Designing a nanobody against an anti-anti-sigma factor

The target is an anti-anti-sigma factor from Actinomycetes: MPDRLEPIPSPCVCSESWHDTTVVVSCAGAIDMVTAPTLQQVIAAALKKQPTAVIVDLTDTELLASYGMSVLVETHQQLIPEVPLVVVADGPITRRPLELVGLADVLTIRPNLGAAFDELQTTTD

The starting binder is a nanobody: QLQLVESGGGLVQAGGSMRLSCAASRNVEGFLMGWHRQAPGKQRELVAKILLSWTVYADSVKGRFTISRDNTKNTVYLQMNSLKVEDTAVYYCAAFDIFGEKEYWGQGTQVTVSS

A model of the two together, with the target as the first chain:
Amino acid sequence: MPDRLEPIPSPCVCSESWHDTTVVVSCAGAIDMVTAPTLQQVIAAALKKQPTAVIVDLTDTELLASYGMSVLVETHQQLIPEVPLVVVADGPITRRPLELVGLADVLTIRPNLGAAFDELQTTTD
Amino acid sequence: QLQLVESGGGLVQAGGSMRLSCAASRNVEGFLMGWHRQAPGKQRELVAKILLSWTVYADSVKGRFTISRDNTKNTVYLQMNSLKVEDTAVYYCAAFDIFGEKEYWGQGTQVTVSS
């Protein structure tokens, strides 16, 4: 049993970058009970700058626990319907857990940044 | 190993209320918890689910049922108001370990709504 193999809580490295009025919040490492508040804080700081769209990019995320999923849901609920949110997630670490809990029915999930920007262009037209 | 024990079922008049409880044998805070029901001759269906504070309800129960949790007691609740005869079913508590991809089920509690 992998109780000793659970990820050691390490700093989630979350950052924001801007493409015109769209903010991309990127997270590397583990998003768990200890680090999910860091993600929430970076998103909150980004939202104060009034983006017209938000991408949360989990490409480099190595663990997405329920606490991280909760931050994504809260962000979604805060932004709809005025500001679109796209979550970039693919593979067994990020996309599969989101699908298993049913968040793929609620969140817009795309496999990479290119697809996320394509999604934002189609929804704003 | 996780065990789930439902309680609170029974007979109730249409229009009445009832609260179901699901006691888990250990901490389930990070689990996707849910209530399902199975009426005679029908397939088991989701009634409500909860992950931390995020909740989802079947359309047939929205506005009438509320799922909640008390993590200090390892317990999940289903408050059922404005009950209808159509709500008659065996209600099952379920827990889903997301990363283990493993489901756990209680043995169920009967809810009977009489007109």

The site is mostly helical, with a hydrophobic patch formed by target Met69, Val73, Pro97, Leu100, Val101 and Leu103. Binder Leu32 in CDR1, Leu51 and Trp54 in CDR2, and Ile98 in CDR3 converge on target Val101. Numbering is sequential along each chain and follows no antibody scheme. All structures and binding effects here are computed, and would need experiments to confirm them. Every change is in the binder and is judged against the current lead, initially the starting design.

Round 1. Q: How should Phe31Asp rank against the current lead in binding? A: Above it, by prediction, so it becomes the lead. Neither residue at this CDR1 position keeps contact with the target. However, the backbone of binder Gly30 gains a hydrogen bond to target Ser66, while binder Phe99 comes off target Leu64. The benefit may be indirect, through how the loop settles.

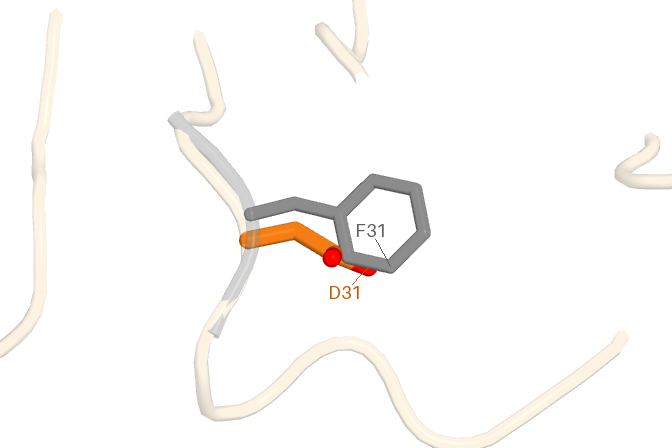
Phe31Asp, with the old side chain gray and the new orange; target residues, blue in close-ups, are too distant to appear. These views use one predicted model apiece and draw its polar contacts as dashes; some don't hold up in repeat predictions, and the text doesn't count them.

Round 2. Q: What is the expected affinity change for Phe96Tyr? A: A large decrease, and the lead stands. Both rings rest on target Leu100, but binder Leu52 loses its contact with target Ser70. The added hydroxyl may suit this nonpolar spot poorly, or demand room that shifts the binder.

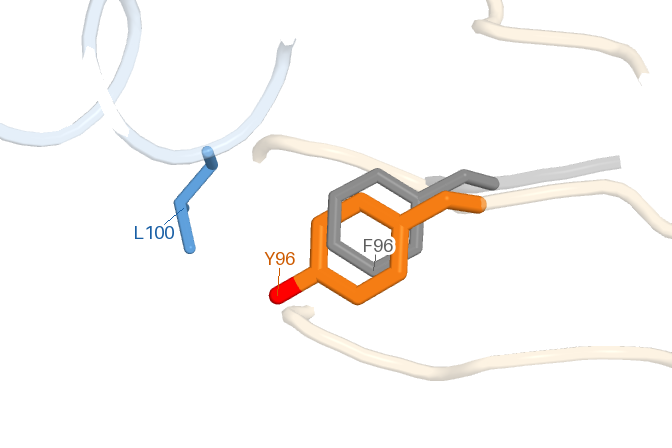
Phe96Tyr beside target Leu100.

Round 3. Q: Where does Leu32Ala/Ile98Ser belong: stronger binder, weaker binder or no change? A: A much weaker binder, as modelled, and it is dropped. In the lead, Leu32 touches target Val101, and Ile98 covers target Pro97 and Val101. The variant cannot be placed reliably on the target. Smaller side chains, one of them polar, probably leave the patch uncovered, though neither change can be blamed individually.

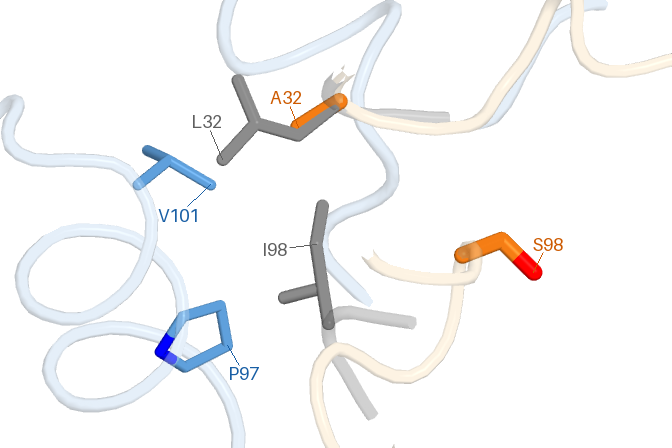
Leu32Ala/Ile98Ser laid onto the earlier pose, with target Pro97 and Val101.

Round 4. Q: How does Gly30Ala/Ser53Met/Phe99Met stack up against the current lead? A: Roughly level in predicted binding, so it is not adopted. Ala30 keeps the hydrogen bond to target Ser66, which uses only the binder's backbone. Ser53 grazes target Ser70 and Glu74, whereas Met53 finds no lasting partner. Met99 retains the phenylalanine's contact with target Leu63 but gives up target Ala65.

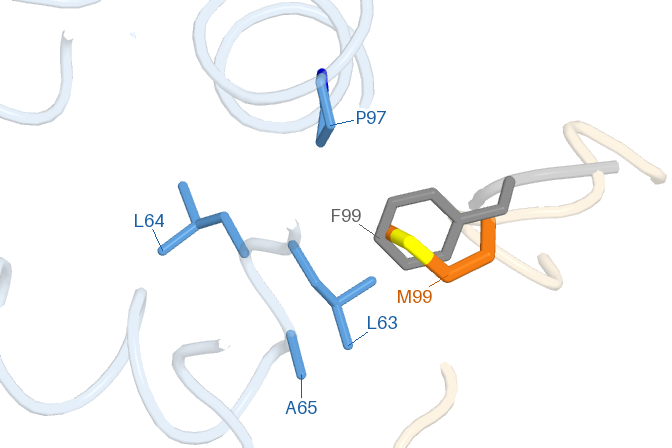
Phe99Met with target Leu63, Leu64, Ala65 and Pro97.

Round 5. Q: Would Leu51His/Phe96Trp outcompete the current lead for the target? A: No, it is predicted to lose badly. Leu51 lies against target Ser66, Met69 and Val101, and Phe96 against target Leu100, but the variant yields no trustworthy complex. Burying a polar histidine could be costly, as could fitting in a bulkier tryptophan. Neither is kept.

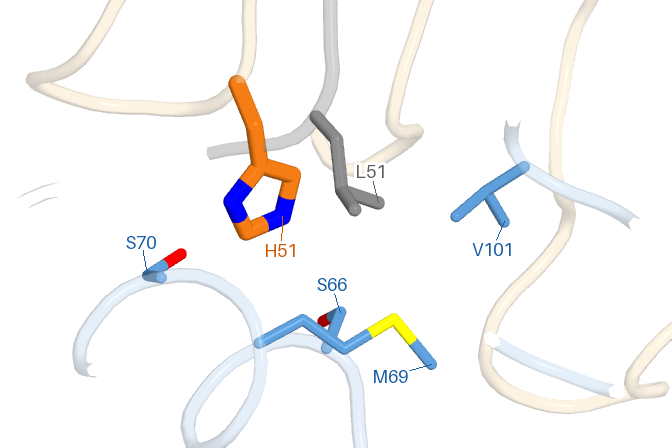
Leu51His among target Ser66, Met69, Ser70 and Val101.

Round 6. Q: Would Glu29Tyr count as an affinity-maturing change? A: No, it sharply erodes predicted affinity and is discarded. Glu29 only brushes target Tyr67, while the new tyrosine packs against it. These contacts do not explain the loss, a reminder that added contact need not improve a design.

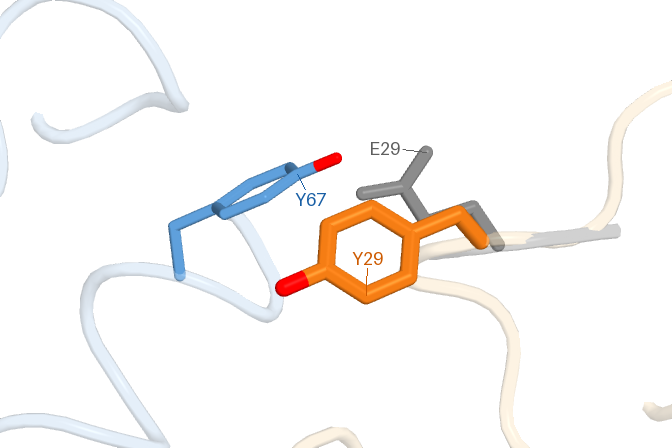
Glu29Tyr next to target Tyr67.

Round 7. Q: Where should Phe96Leu/Phe99Leu rank against the current lead? A: Above it in predicted binding, and both changes carry forward. Leu96 preserves the contact with target Leu100. Phe99 rests on target Leu63 and Ala65, whereas Leu99 merely skims target Leu63 and Leu64. Elsewhere, binder Glu29 gains a hydrogen bond to target Tyr67. Smaller aliphatic side chains may let the binder seat better, but the credit belongs to the pair.

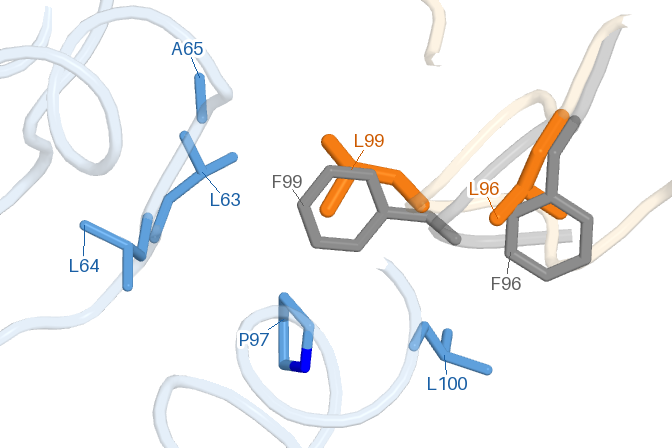
Phe96Leu/Phe99Leu with target Leu63, Leu64, Ala65, Pro97 and Leu100.

Round 8. Q: What affinity change is expected for Lys49Asn/Leu51Tyr/Trp54Val? A: A steep decrease, leaving the lead in place. Lys49 donates a hydrogen bond to the backbone of target Val101, Leu51 meets target Ser66, Met69 and Val101, and Trp54 spans target Val73, Val101 and Leu103. The variant has no dependable binding geometry. Asparagine may fall short, tyrosine may crowd its neighbours, and valine may cover too little.

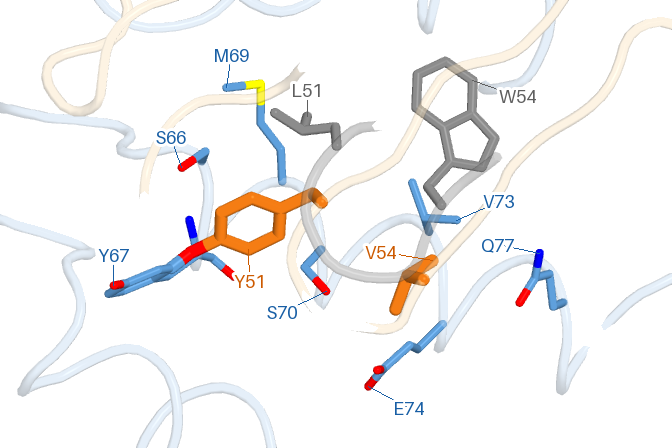
Leu51Tyr/Trp54Val near target Ser66, Tyr67, Met69, Ser70 and Val73.

Round 9. Q: Which bin fits Ile98Val: stronger binder, weaker binder or no change? A: No change is predicted, and the lead stays. Valine, one carbon smaller, still meets target Pro97 and Val101 and also touches target Leu100. Binder Glu29 loses its hydrogen bond to target Tyr67. Either branched hydrophobic residue appears to suit this spot.

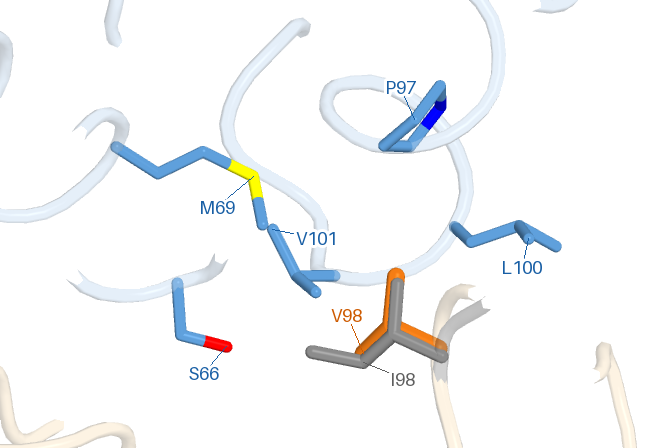
Ile98Val with target Pro97, Leu100 and Val101.

Round 10. Q: How does Trp54Glu/Leu96Trp/Ile98Leu compare with the current lead on binding? A: Far behind it in the calculation, so it is set aside. Trp54, Leu96 and Ile98 together cover target Val73, Pro97, Leu100, Val101 and Leu103, and no convincing arrangement emerges once they are replaced. A charge facing hydrophobic surface is one suspect, alongside extra bulk at 96 and altered branching at 98.

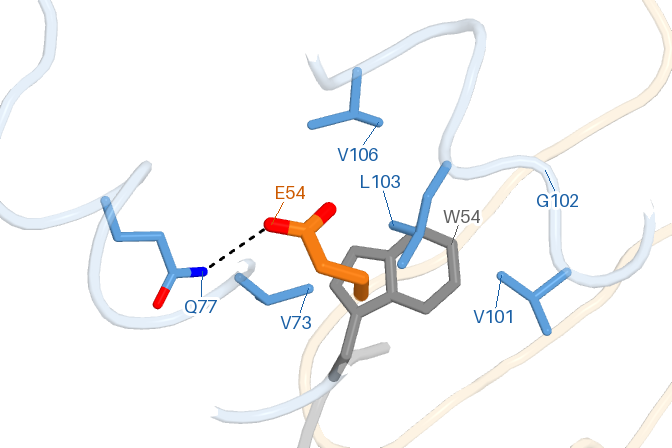
Trp54Glu near target Val73, Val101, Gly102 and Leu103.

Round 11. Q: Would Gly30Asn/Trp54Ala beat the current lead to the target? A: No, it is expected to lose by a wide margin and is not kept. Gly30 bonds to target Ser66 and Trp54 covers target Val73, Val101 and Leu103, but the variant's placement is uncertain. Losing the broad indole ring is a plausible cause, although asparagine could also disturb CDR1.

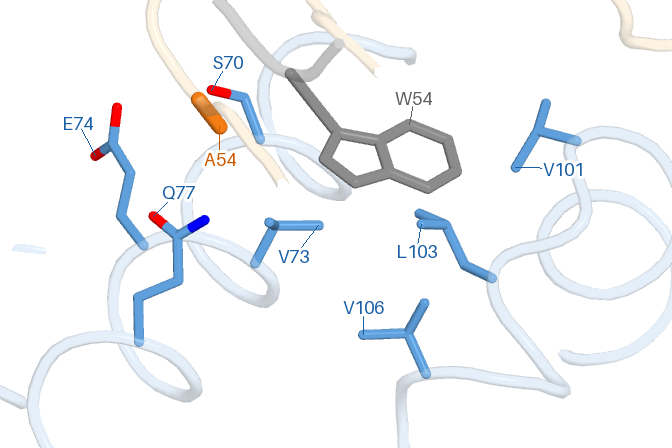
Trp54Ala facing target Val73, Val101, Leu103 and Val106.

Round 12. Q: Is Gly100Ala an affinity-maturing change? A: No, computed affinity stays flat, and the lead is unchanged. Neither residue engages the target consistently, though binder Ile98 picks up a contact with target Met69. CDR3 seems to have room for the methyl group.

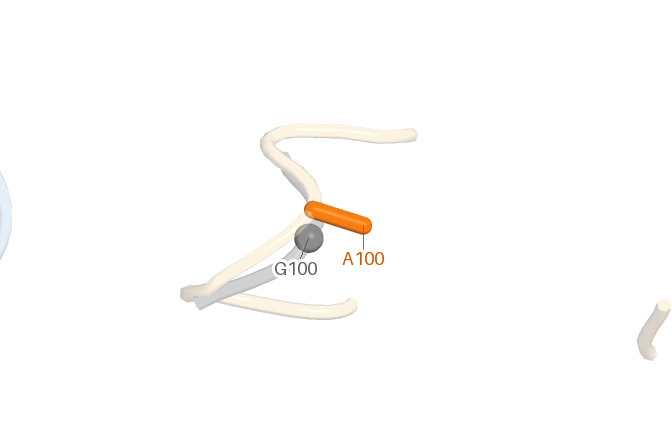
Gly100Ala, with no target residue near enough to draw.

Round 13. Q: How should Leu99Met rank against the current lead? A: Level with it in modelled binding, so leucine stays. Methionine settles against target Leu63, which leucine only grazes, while binder Glu29 stops packing against target Tyr67. Closer contact at position 99 brings no evident net benefit.

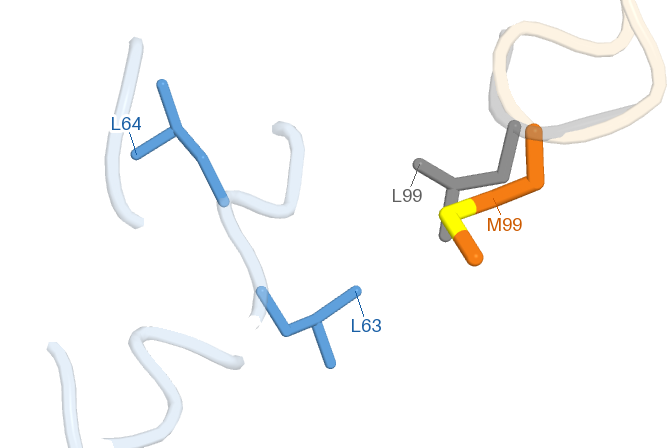
Leu99Met beside target Leu63 and Leu64.

Round 14. Q: What is the expected effect of Trp54Phe/Ile98Ser on affinity? A: A large decrease, and the lead holds. Trp54 covers target Val73, Val101 and Leu103, and Ile98 target Pro97 and Val101; their replacements give no reliable pose. Ile98Ser also appears in round 3, which casts suspicion on serine, but it is never tried alone, and the smaller ring at 54 may contribute.

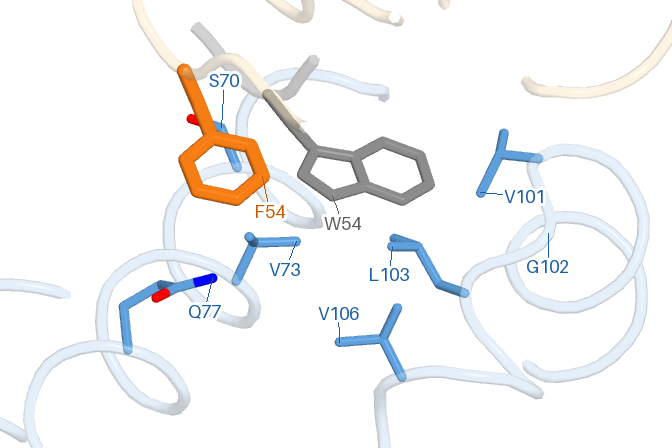
Trp54Phe with target Val73, Val101, Gly102 and Leu103.

Round 15. Q: Does Ile98Tyr sort as stronger binder, weaker binder or no change? A: A far weaker binder by prediction, so it is dropped. Tyrosine leaves target Pro97 and Val101, instead touching target Ala65 and forming a backbone-to-backbone hydrogen bond with target Ser66. Binder Glu29 loses target Tyr67, and binder Leu51 loses target Met69. The ring is probably too large for isoleucine's niche and displaces the binder.

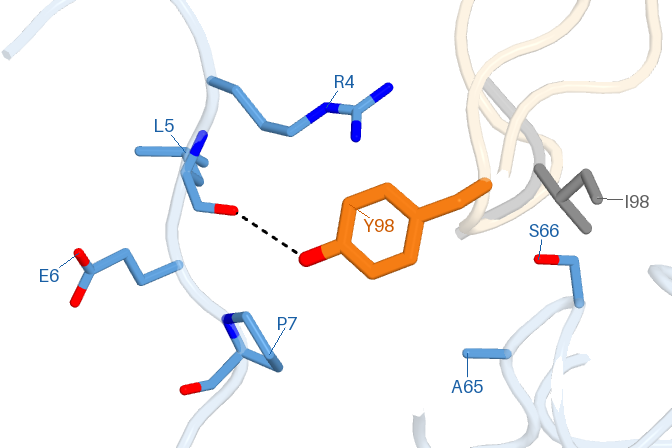
Ile98Tyr, with the old binder laid onto the new pose, near target Arg4 to Pro7, Ala65 and Ser66.

Round 16. Q: How does Leu99Arg stack up against the current lead? A: About even in predicted binding, and it is not taken up. Arginine lies against target Leu63 more closely than leucine does. Binder Ile98 gains target Met69, while binder Glu29 loses its packing on target Tyr67. Tolerance of a charge suggests that position 99 sits at the solvent-exposed rim.

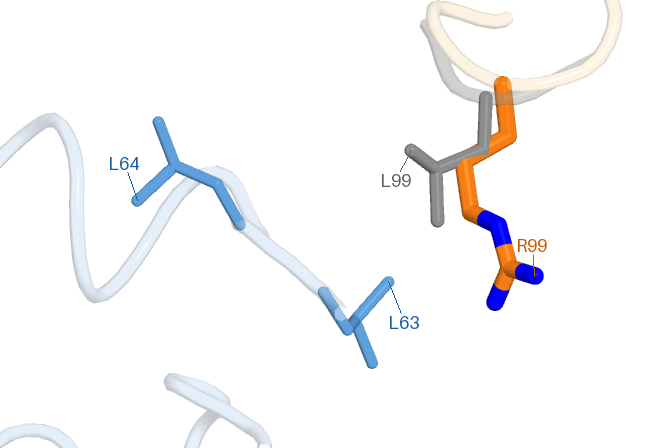
Leu99Arg beside target Leu63 and Leu64.

Round 17. Q: Would Lys49Ser/Leu51Trp outcompete the current lead? A: No, the prediction has it losing heavily, and the lead remains. Lys49 bonds to the backbone of target Val101, and Leu51 fits among target Ser66, Met69 and Val101, whereas the variant finds no well-defined seat. Serine may be too short for that bond, and tryptophan too big for that space.

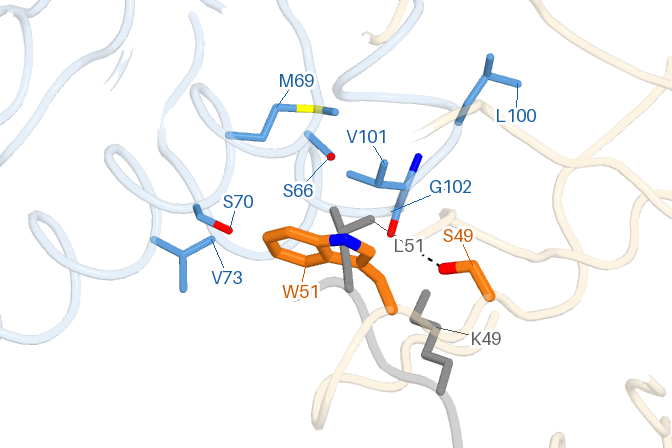
Lys49Ser/Leu51Trp with target Ser66, Met69, Leu100 and Val101.

Round 18. Q: Would Leu52Ile/Ile98Val/Gly100Ala be considered affinity-maturing? A: Yes, it matures predicted affinity and becomes the lead. Ile52 keeps leucine's contacts with target Ser66, Tyr67 and Ser70, Val98 stays on target Pro97 and Val101, and Ala100 still has no steady partner. The contacts therefore leave the gain unexplained. Ile98Val and Gly100Ala are each neutral alone, which points to Leu52Ile or to an effect of the combination.

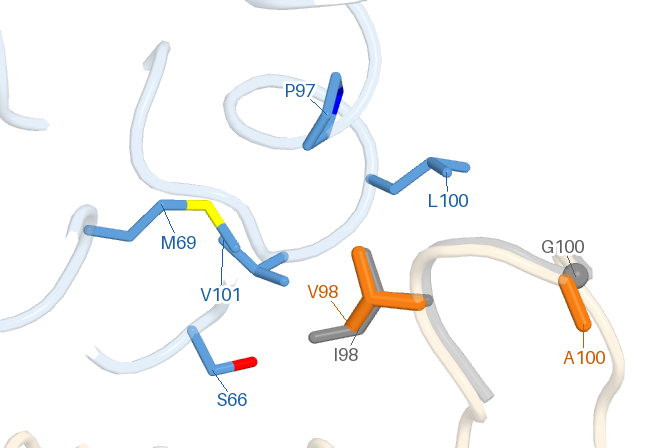
Ile98Val/Gly100Ala with target Met69, Pro97, Leu100 and Val101.

The best design overall carries Phe31Asp/Leu52Ile/Phe96Leu/Ile98Val/Phe99Leu/Gly100Ala. It is predicted to bind far better than the start, and its interface is modelled with confidence.

Its sequence is: QLQLVESGGGLVQAGGSMRLSCAASRNVEGDLMGWHRQAPGKQRELVAKILISWTVYADSVKGRFTISRDNTKNTVYLQMNSLKVEDTAVYYCAALDVLAEKEYWGQGTQVTVSS

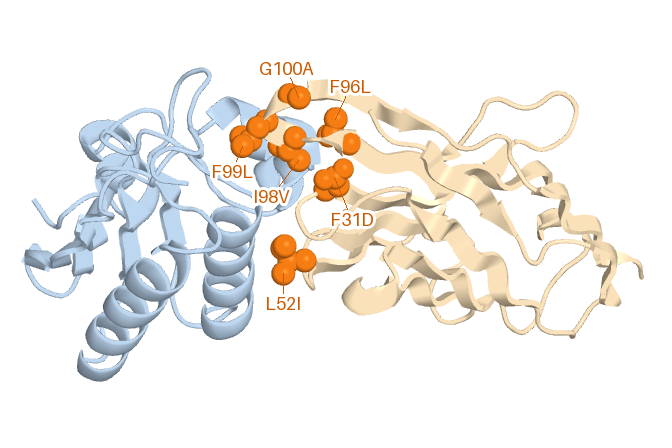
The final complex, with the target pale blue, the binder pale orange and side chains that differ from the start as orange spheres.

So what does this target want? The predictions favor a close hydrophobic fit around target Val101, supplied by binder Leu32, Leu51, Trp54 and a compact branched residue, valine or isoleucine, at 98. Binder Lys49 adds a hydrogen bond to the target backbone there. The case for binder positions 32, 49, 51 and 54 rests on their contacts and on combined changes, since none is varied alone. Target Leu100 is best met by a moderately sized nonpolar residue at binder position 96, such as leucine.

Around that core, the favored design lays Ile52 across target Ser66, Tyr67 and Ser70. It has hydrogen bonds from Glu29 to target Tyr67 and from the Gly30 backbone to target Ser66, plus an untested salt bridge from Glu101 to target Arg96. Aspartate is preferred to phenylalanine at binder position 31 despite having no steady contact, while position 99 accepts varied side chains.

The predictions argue against tyrosine at binder positions 29, 96 and 98, and against combinations that strip hydrophobic cover from the core, crowd it with larger rings, or put polar or charged groups against the patch.